# A nanobody against an HMA domain-containing protein

The starting design is a nanobody that sits on the strands and nearby loops of an HMA domain-containing protein from flowering plants (Mesangiospermae).

Target: MSGRLCCMVLRLNIDCYGCFRKLRRTLLNMKEIETHLIEKQQCKVSVCGRLRPSDVAIKIRKKMNRRVEILEINEVEDEQTEQNQITSQ

Starting nanobody: DVQLVESGGGLVQPGGSLRLSCAASGFLESILTMSWFRQAPGKEREFIGAILIIINRAYYADSEKGRFTISRDNSKNTLYLQMNSLRPEDTAVYYCAASSSFGYRDPSKVQYWGQGTLVTVSS

Predicted starting complex, target first:
Amino acid sequence: MSGRLCCMVLRLNIDCYGCFRKLRRTLLNMKEIETHLIEKQQCKVSVCGRLRPSDVAIKIRKKMNRRVEILEINEVEDEQTEQNQITSQ
Amino acid sequence: DVQLVESGGGLVQPGGSLRLSCAASGFLESILTMSWFRQAPGKEREFIGAILIIINRAYYADSEKGRFTISRDNSKNTLYLQMNSLRPEDTAVYYCAASSSFGYRDPSKVQYWGQGTLVTVSS
């Protein structure tokens, strides 16, 4: 199903500022990643987008030259994503 | 360390509306989801809906589509649940939840629970 949003959590070593910057650049260059959150102290990165989890993990492993562990994958229902309810204005 | 405080519960007649609030405070940097659950007497805790923080989108249990609306005020770290067309079977304790997991439908993945706020729908 095209357009299905997928969110995933990855763990990899990002214990230095250079590694953090490289990871951020890598994520921003991946069109399939619509948004991300990097938690340096926990060595975790969360990504969401119209993505295939294994492909994303492989790309990050290649670019970062280090082990990448997938901690979690969650596929989000497409119909519910059209009901963006951030409207408490 | 995250604290969640619900408010807005009370007694309401069938067909009525109610808005619940959940004020979040503490260390929120790792929170990926904020959710509403409810627990009716003698039943298990039931998922109502969630907001996935990093994409800022709400998702609902199929049974609750159309009557309930979840929203969030980022400036106040407050999650809301607007409930319309209430029925006696909506009577329950309503819980705010927060997690560092995208498994927002599963209560076993919840890291932080509020104390709950009672909603009673009766004629």
């Amino acid at each position: 199903m095209s357009g299905r949003l997928c969110c995933m959590v990855l763990r990899l070593n990002i214990d230095c500022y250079g590694c953090f910057r490289k990871l951020r650049r890598t994520l921003l260059n991946m069109k399939e990643i619509e948004t991300h959150l990097i938690e340096k102290q926990q060595c975790k990165v969360s990504v969401c987008g119209r993505l295939r989890p294994s492909d994303v993990a492989i790309k990050i492993r290649k670019k970062m030259n280090r082990r990448v562990e997938i901690l979690e994958i969650n596929e989000v229902e497409d119909e519910q994503t059209e009901q963006n309810q951030i409207t408490s204005q | 360390d995250v604290q969640l405080v619900e408010s807005g519960g009370g007694l309401v007649q069938p067909g009525g509306s109610l808005r619940l609030s959940c004020a979040a405070s503490g260390f929120l940097e790792s929170i990926l989801t904020m959710s509403w659950f409810r627990q009716a007497p003698g039943k298990e805790r039931e998922f109502i809906g969630a907001i996935l923080i990093i994409i800022n989108r709400a998702y609902y249990a199929d049974s609750e589509k159309g009557r309930f609306t979840i929203s969030r005020d980022n400036s106040k770290n407050t999650l809301y649940l607007q409930m319309n067309s209430l029925r006696p079977e909506d009577t329950a304790v309503y819980y705010c939840a927060a997690s560092s997991s995208f498994g927002y439908r599963d209560p076993s993945k919840v890291q932080y629970w509020g104390q709950g706020t009672l909603v009673t729908v009766s004629s």

Numbering is sequential along each chain, with no antibody scheme. In the binder's CDR3, F102 rests against target C7, M8, V9, S46, C48 and N74, while S101 and the backbones of F102 and G103 hydrogen-bond to target E72. In CDR2, I54 and I55 together cover target L5, T35, L37, S46 and C48.

All structures and binding outcomes here are computed, not measured. Each round mutates the parent sequence, the best binder so far, and only improvements are carried forward.

## Round 1: I51V+I54L

Would the binder hold the target more firmly with I51V+I54L? Yes, the prediction is a firmer hold, and both mutations enter the parent sequence.

In CDR2, V51 meets target I86, where I51 had no steady partner. L54 keeps target S46 and C48, leaves L37 and makes a backbone hydrogen bond to T35. The pose also shifts, and neither mutation can be credited alone.

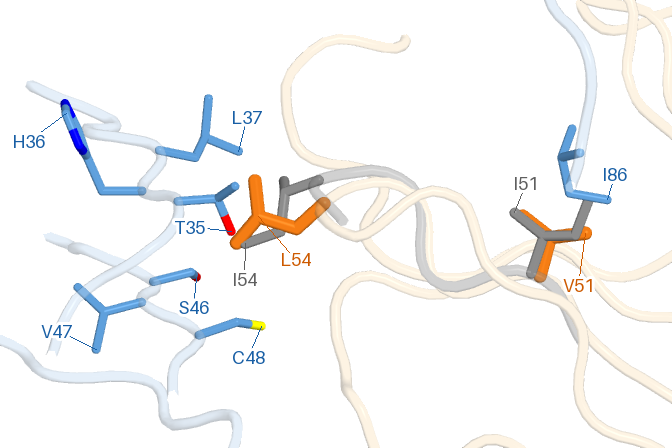
I51V+I54L near target T35, L37, S46, C48 and I86, with old side chains gray, new ones orange and target residues blue. The close-ups each come from a single predicted structure, whose polar contacts are dashed; only those that persist from model to model count as bonds in the text.

## Round 2: S30P+L54P

Is S30P+L54P a help, a hindrance or neither? A large hindrance to predicted binding.

S30 in CDR1 touched target E39, and L54 bonded through its backbone to target T35. The variant cannot be placed reliably. Proline restricts the backbone and lacks an amide hydrogen, so either mutation could disrupt its loop.

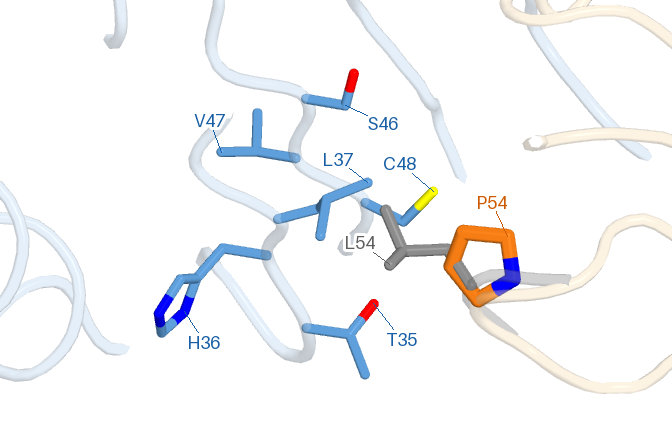
L54P laid onto the earlier design's pose, near target T35, L37, S46 and C48.

## Round 3: I53L

How is binding affected by I53L? Positively, in the prediction, so L53 joins the parent sequence.

Neither side chain at this CDR2 position touches the target steadily. Elsewhere, framework K65 gains a salt bridge with target E79. The effect may be indirect, since local contacts do not explain it.

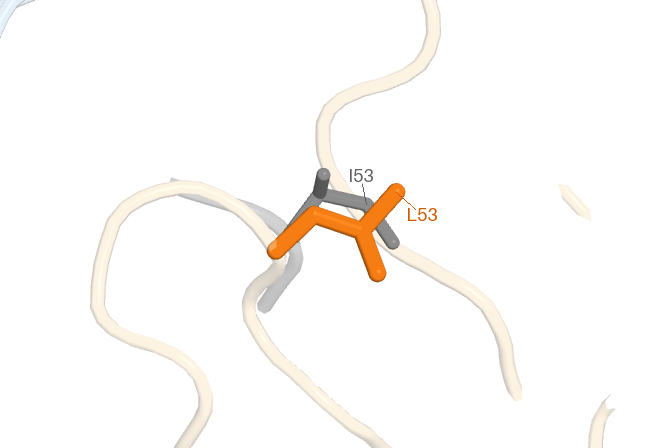
I53L, with no target residue close enough to be drawn.

## Round 4: R57H

Would R57H give a firmer grip? No, the modelled grip is weaker.

R57 in CDR2 lay against target L5 and formed a salt bridge with D78, though close to the target's positive R50. H57 instead meets target N84 and hydrogen-bonds to Q85. Easing the repulsion apparently does not repay the loss of arginine's contacts.

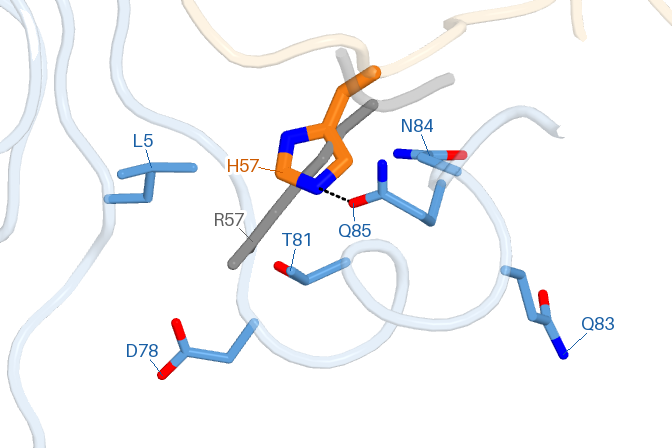
R57H with target L5, D78, N84 and Q85.

## Round 5: L52F

What is the verdict on L52F? A hindrance to computed binding.

L52 in CDR2 only grazed target C7 and V76. F52 presses against both and against N74, while binder K65 loses its salt bridge with target E79. The larger ring may nudge the binder out of position even as it adds contact.

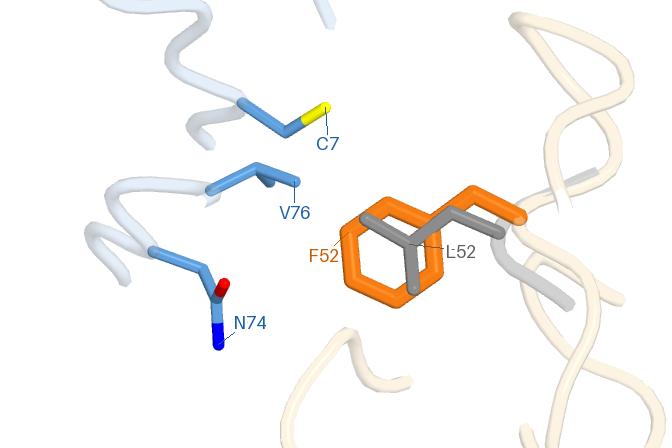
L52F with target C7, N74 and V76.

## Round 6: L54S

What does L54S do to binding? It is predicted to weaken it greatly.

L54 covered target L37, S46 and C48, and with serine no dependable complex emerges. A small polar side chain probably cannot supply the nonpolar cover that suits these strands.

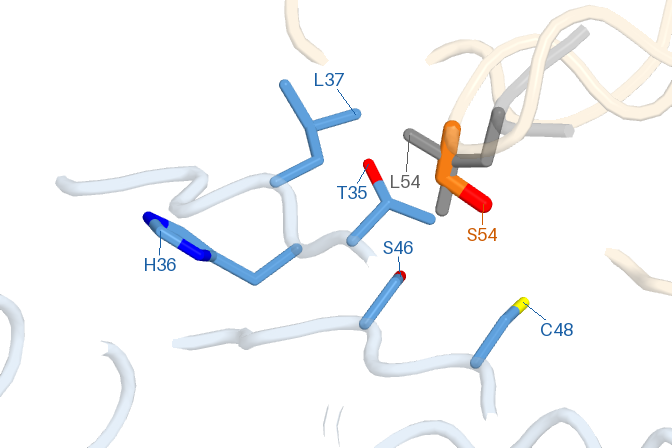
L54S with target T35, L37, S46 and C48.

## Round 7: L52Y

With L52Y, would the binder hold on more tightly? No, it is expected to hold less tightly.

Where L52 brushed target C7 and V76, Y52 settles on V76. Binder L54 loses target L37, binder F102 loses target S46, and binder G103 loses its backbone bond to target E72. As with phenylalanine, a ring here seems to disturb contacts elsewhere.

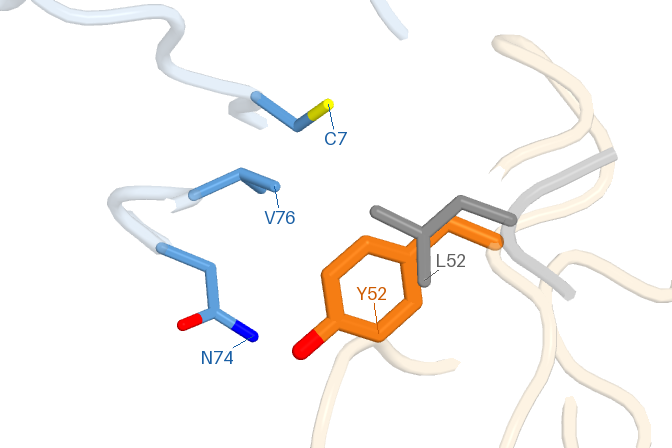
L52Y with target C7, N74 and V76.

## Round 8: G103L

Does G103L help, hinder or do neither? It helps predicted binding and enters the parent sequence.

G103 in CDR3 offered a backbone hydrogen bond to target E72. L103 instead lies against E72 and N74, plausibly because even polar residues have carbon surfaces to cover. Binder L54 gains target H36 and binder A58 gains target I86, although K65 loses its bridge to target E79 and F102 stops packing against target N74.

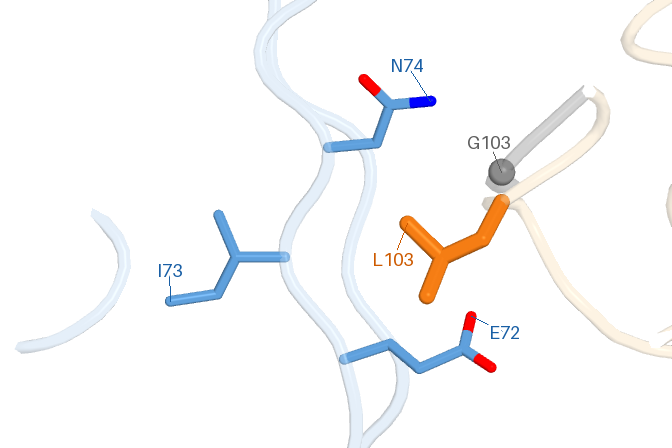
G103L with target E72, I73 and N74.

## Round 9: L54I

How does binding respond to L54I? Negatively, according to the prediction.

Restoring isoleucine keeps the bond to target T35 and contact with L37, S46 and C48, but gives up H36. Binder L32 also loses target S46, while binder N56 gains a backbone bond with target I86. These isomers differ only in branching, which suggests that shape matters here.

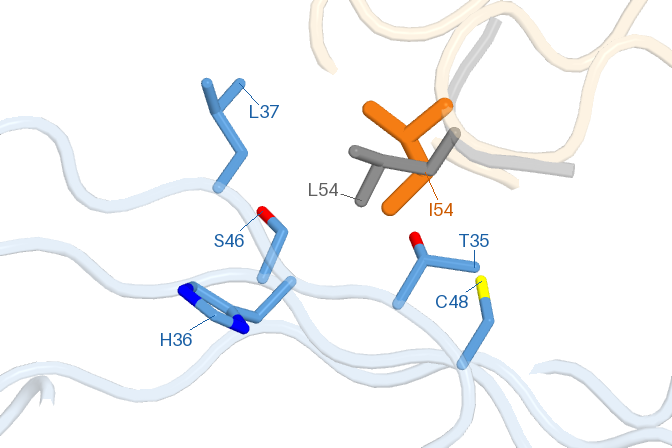
L54I with target T35, H36, L37, S46 and C48.

## Round 10: F102V

Would F102V strengthen the hold? No, the computed hold is weaker.

V102 retains the backbone bonds to target E72 and N74 and touches C7, V9 and N74, but no longer reaches M8, S46 or C48. Binder L54 also loses target H36. Valine appears too short to span the strands as the ring does.

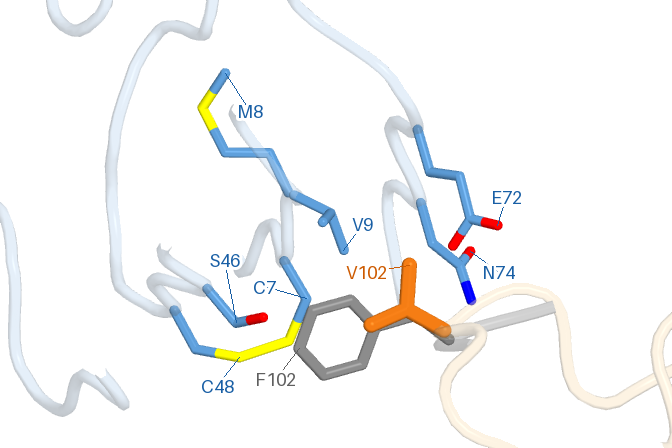
F102V with target C7, M8, V9, S46 and C48.

## Round 11: L54Y

Is L54Y a help, a hindrance or neither? A severe hindrance to modelled binding.

Y54 keeps target L37 and the bond to T35, but leaves H36, S46 and C48. Binder I55 gains target T35, while binder R57 and L103 lose target L5 and E72, respectively. Tyrosine is probably too bulky for leucine's place.

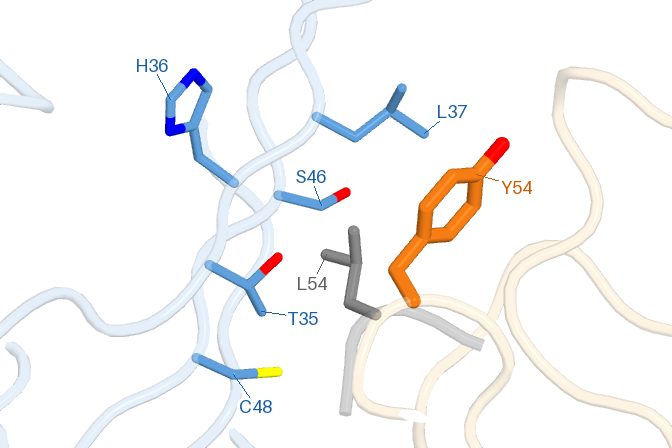
L54Y with target T35, H36, L37, S46 and C48.

## Round 12: Y104A

How is binding affected by Y104A? It is predicted to suffer.

Y104 in CDR3 only skimmed target N74, and A104 has no steady partner. Binder F102 regains packing against N74, but binder L54 loses target H36, Y59 loses target V76, and A58 loses its backbone bond with target N84. The tyrosine may support the binder's own loops.

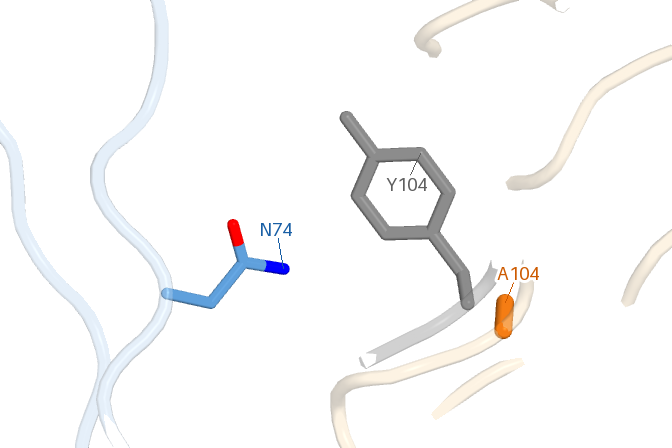
Y104A with target N74.

## Round 13: F102E+Y104F

Would F102E+Y104F make the binder hold more firmly? No, far less firmly in the prediction.

No reliable arrangement is found. Putting a charge where F102 covered target C7, M8, V9 and C48 is a likely cause. However, Y104, which lightly touched target N74, changes too, so the effects cannot be separated.

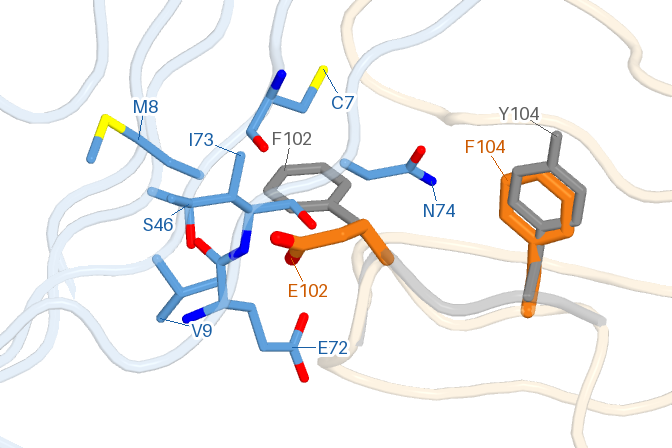
F102E+Y104F laid onto the earlier design's pose, near target C7, M8, V9 and N74.

## Round 14: Y104H

What is the verdict on Y104H? A hindrance to expected binding.

Like tyrosine, H104 just brushes target N74. Binder F102 gains packing there, but binder L54, A58 and L103 lose packing against target H36, I86 and E72, respectively. As with alanine, the cost seems indirect.

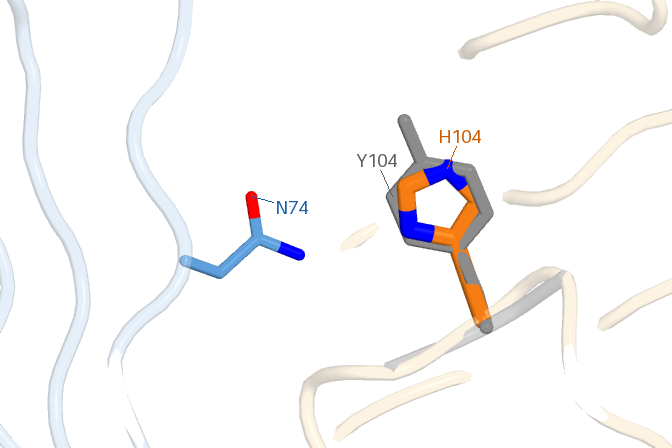
Y104H with target N74.

## Round 15: F102Y

What does F102Y do to binding? Predicted binding falls sharply.

Y102 keeps its backbone bonds and most packing, trading target S46 for N74. Binder K65 regains its bridge to target E79, but L54 loses its bond to target T35, A58 loses target I86, and L103 loses target E72. Accommodating the added hydroxyl may displace the neighbouring loops.

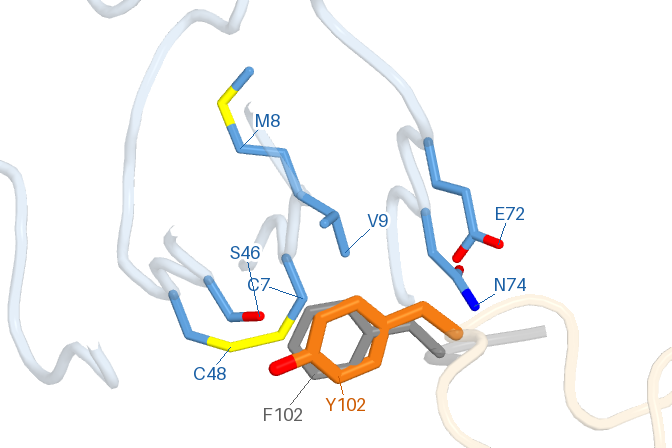
F102Y with target C7, M8, V9, S46, C48 and N74.

## Round 16: S101R

Would S101R tighten the grip? No, the modelled grip is much weaker.

S101 in CDR3 hydrogen-bonded to target E72, and the variant has no trustworthy pose. Although arginine complements glutamate in charge, it may be too large for this spot.

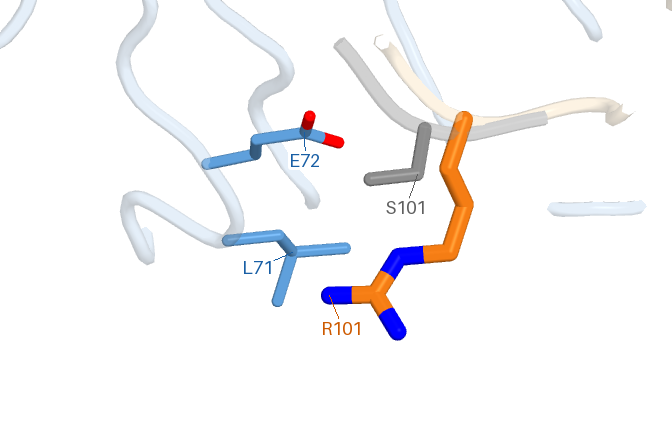
S101R with target L71 and E72.

## Round 17: R57Y

Does R57Y help, hinder or do neither? It greatly hinders computed binding.

R57 now touches target L5 and Q80. Y57 keeps L5, exchanges Q80 for N84 and Q85, and hydrogen-bonds to N84. Binder N56 and F102 gain contacts, but L54 loses target H36 and its bond to T35, and A58 loses target I86. The new contacts seem to come at the expense of CDR2's fit.

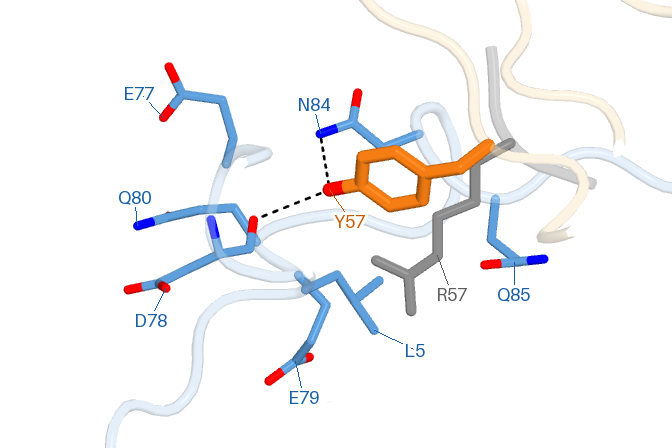
R57Y with target L5, Q80, N84 and Q85.

## Round 18: E29M+R57W

How does binding respond to E29M+R57W? Very negatively, the prediction says.

Position 29 in CDR1 scarcely reaches target L37 before or after. W57 leaves target L5 and Q80 for Q83 and Q85, while binder L54 loses target H36 and F102 gains packing against target N74. This resembles the other rings at position 57, though E29M may contribute.

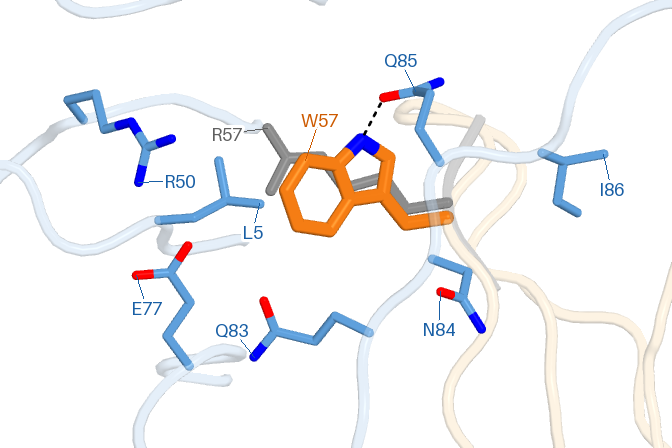
R57W with target L5, R50, Q83 and Q85.

## The resulting design

The best design comes from round 8 and carries I51V+I53L+I54L+G103L. It is predicted to bind far better than the start, with moderate confidence in its modelled interface.

Final nanobody: DVQLVESGGGLVQPGGSLRLSCAASGFLESILTMSWFRQAPGKEREFIGAVLLLINRAYYADSEKGRFTISRDNSKNTLYLQMNSLRPEDTAVYYCAASSSFLYRDPSKVQYWGQGTLVTVSS

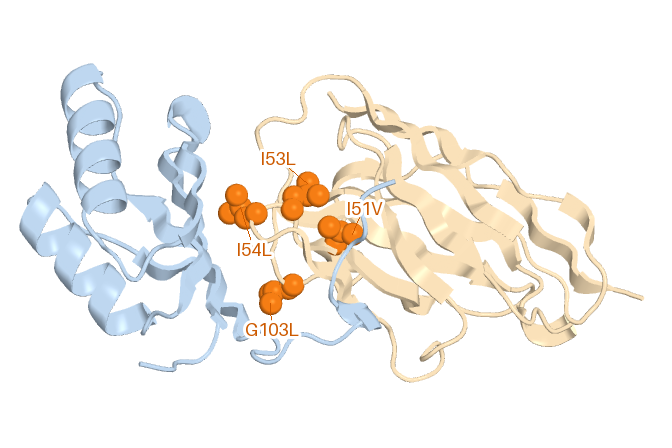
The whole final complex, with the target pale blue, the binder pale orange and the side chains of I51V+I53L+I54L+G103L as orange spheres.

## What this target wants from a binder

The predictions favor closely fitting nonpolar side chains on the target's strands: phenylalanine at binder position 102 across target C7, M8, V9, S46 and C48, and leucine at 54 across target H36, L37, S46 and C48. Backbone hydrogen bonds secure both. Beside target E72, they favor a small hydrogen-bonding serine at 101 and leucine over glycine at 103.

Around this core, they favor keeping binder R57 despite nearby target R50, along with L52, L53 and Y104, which make little or no direct contact. Binder V51 and A58 meet target I86, though V51's own contribution is untested.

The predictions argue against rings at binder positions 52 and 57, serine or tyrosine at 54, arginine at 101, and valine or tyrosine at 102. Prolines at 30 and 54 and glutamate at 102 are also suspect, though tried only in paired mutations. A new contact is worth judging by what happens to the rest of the interface.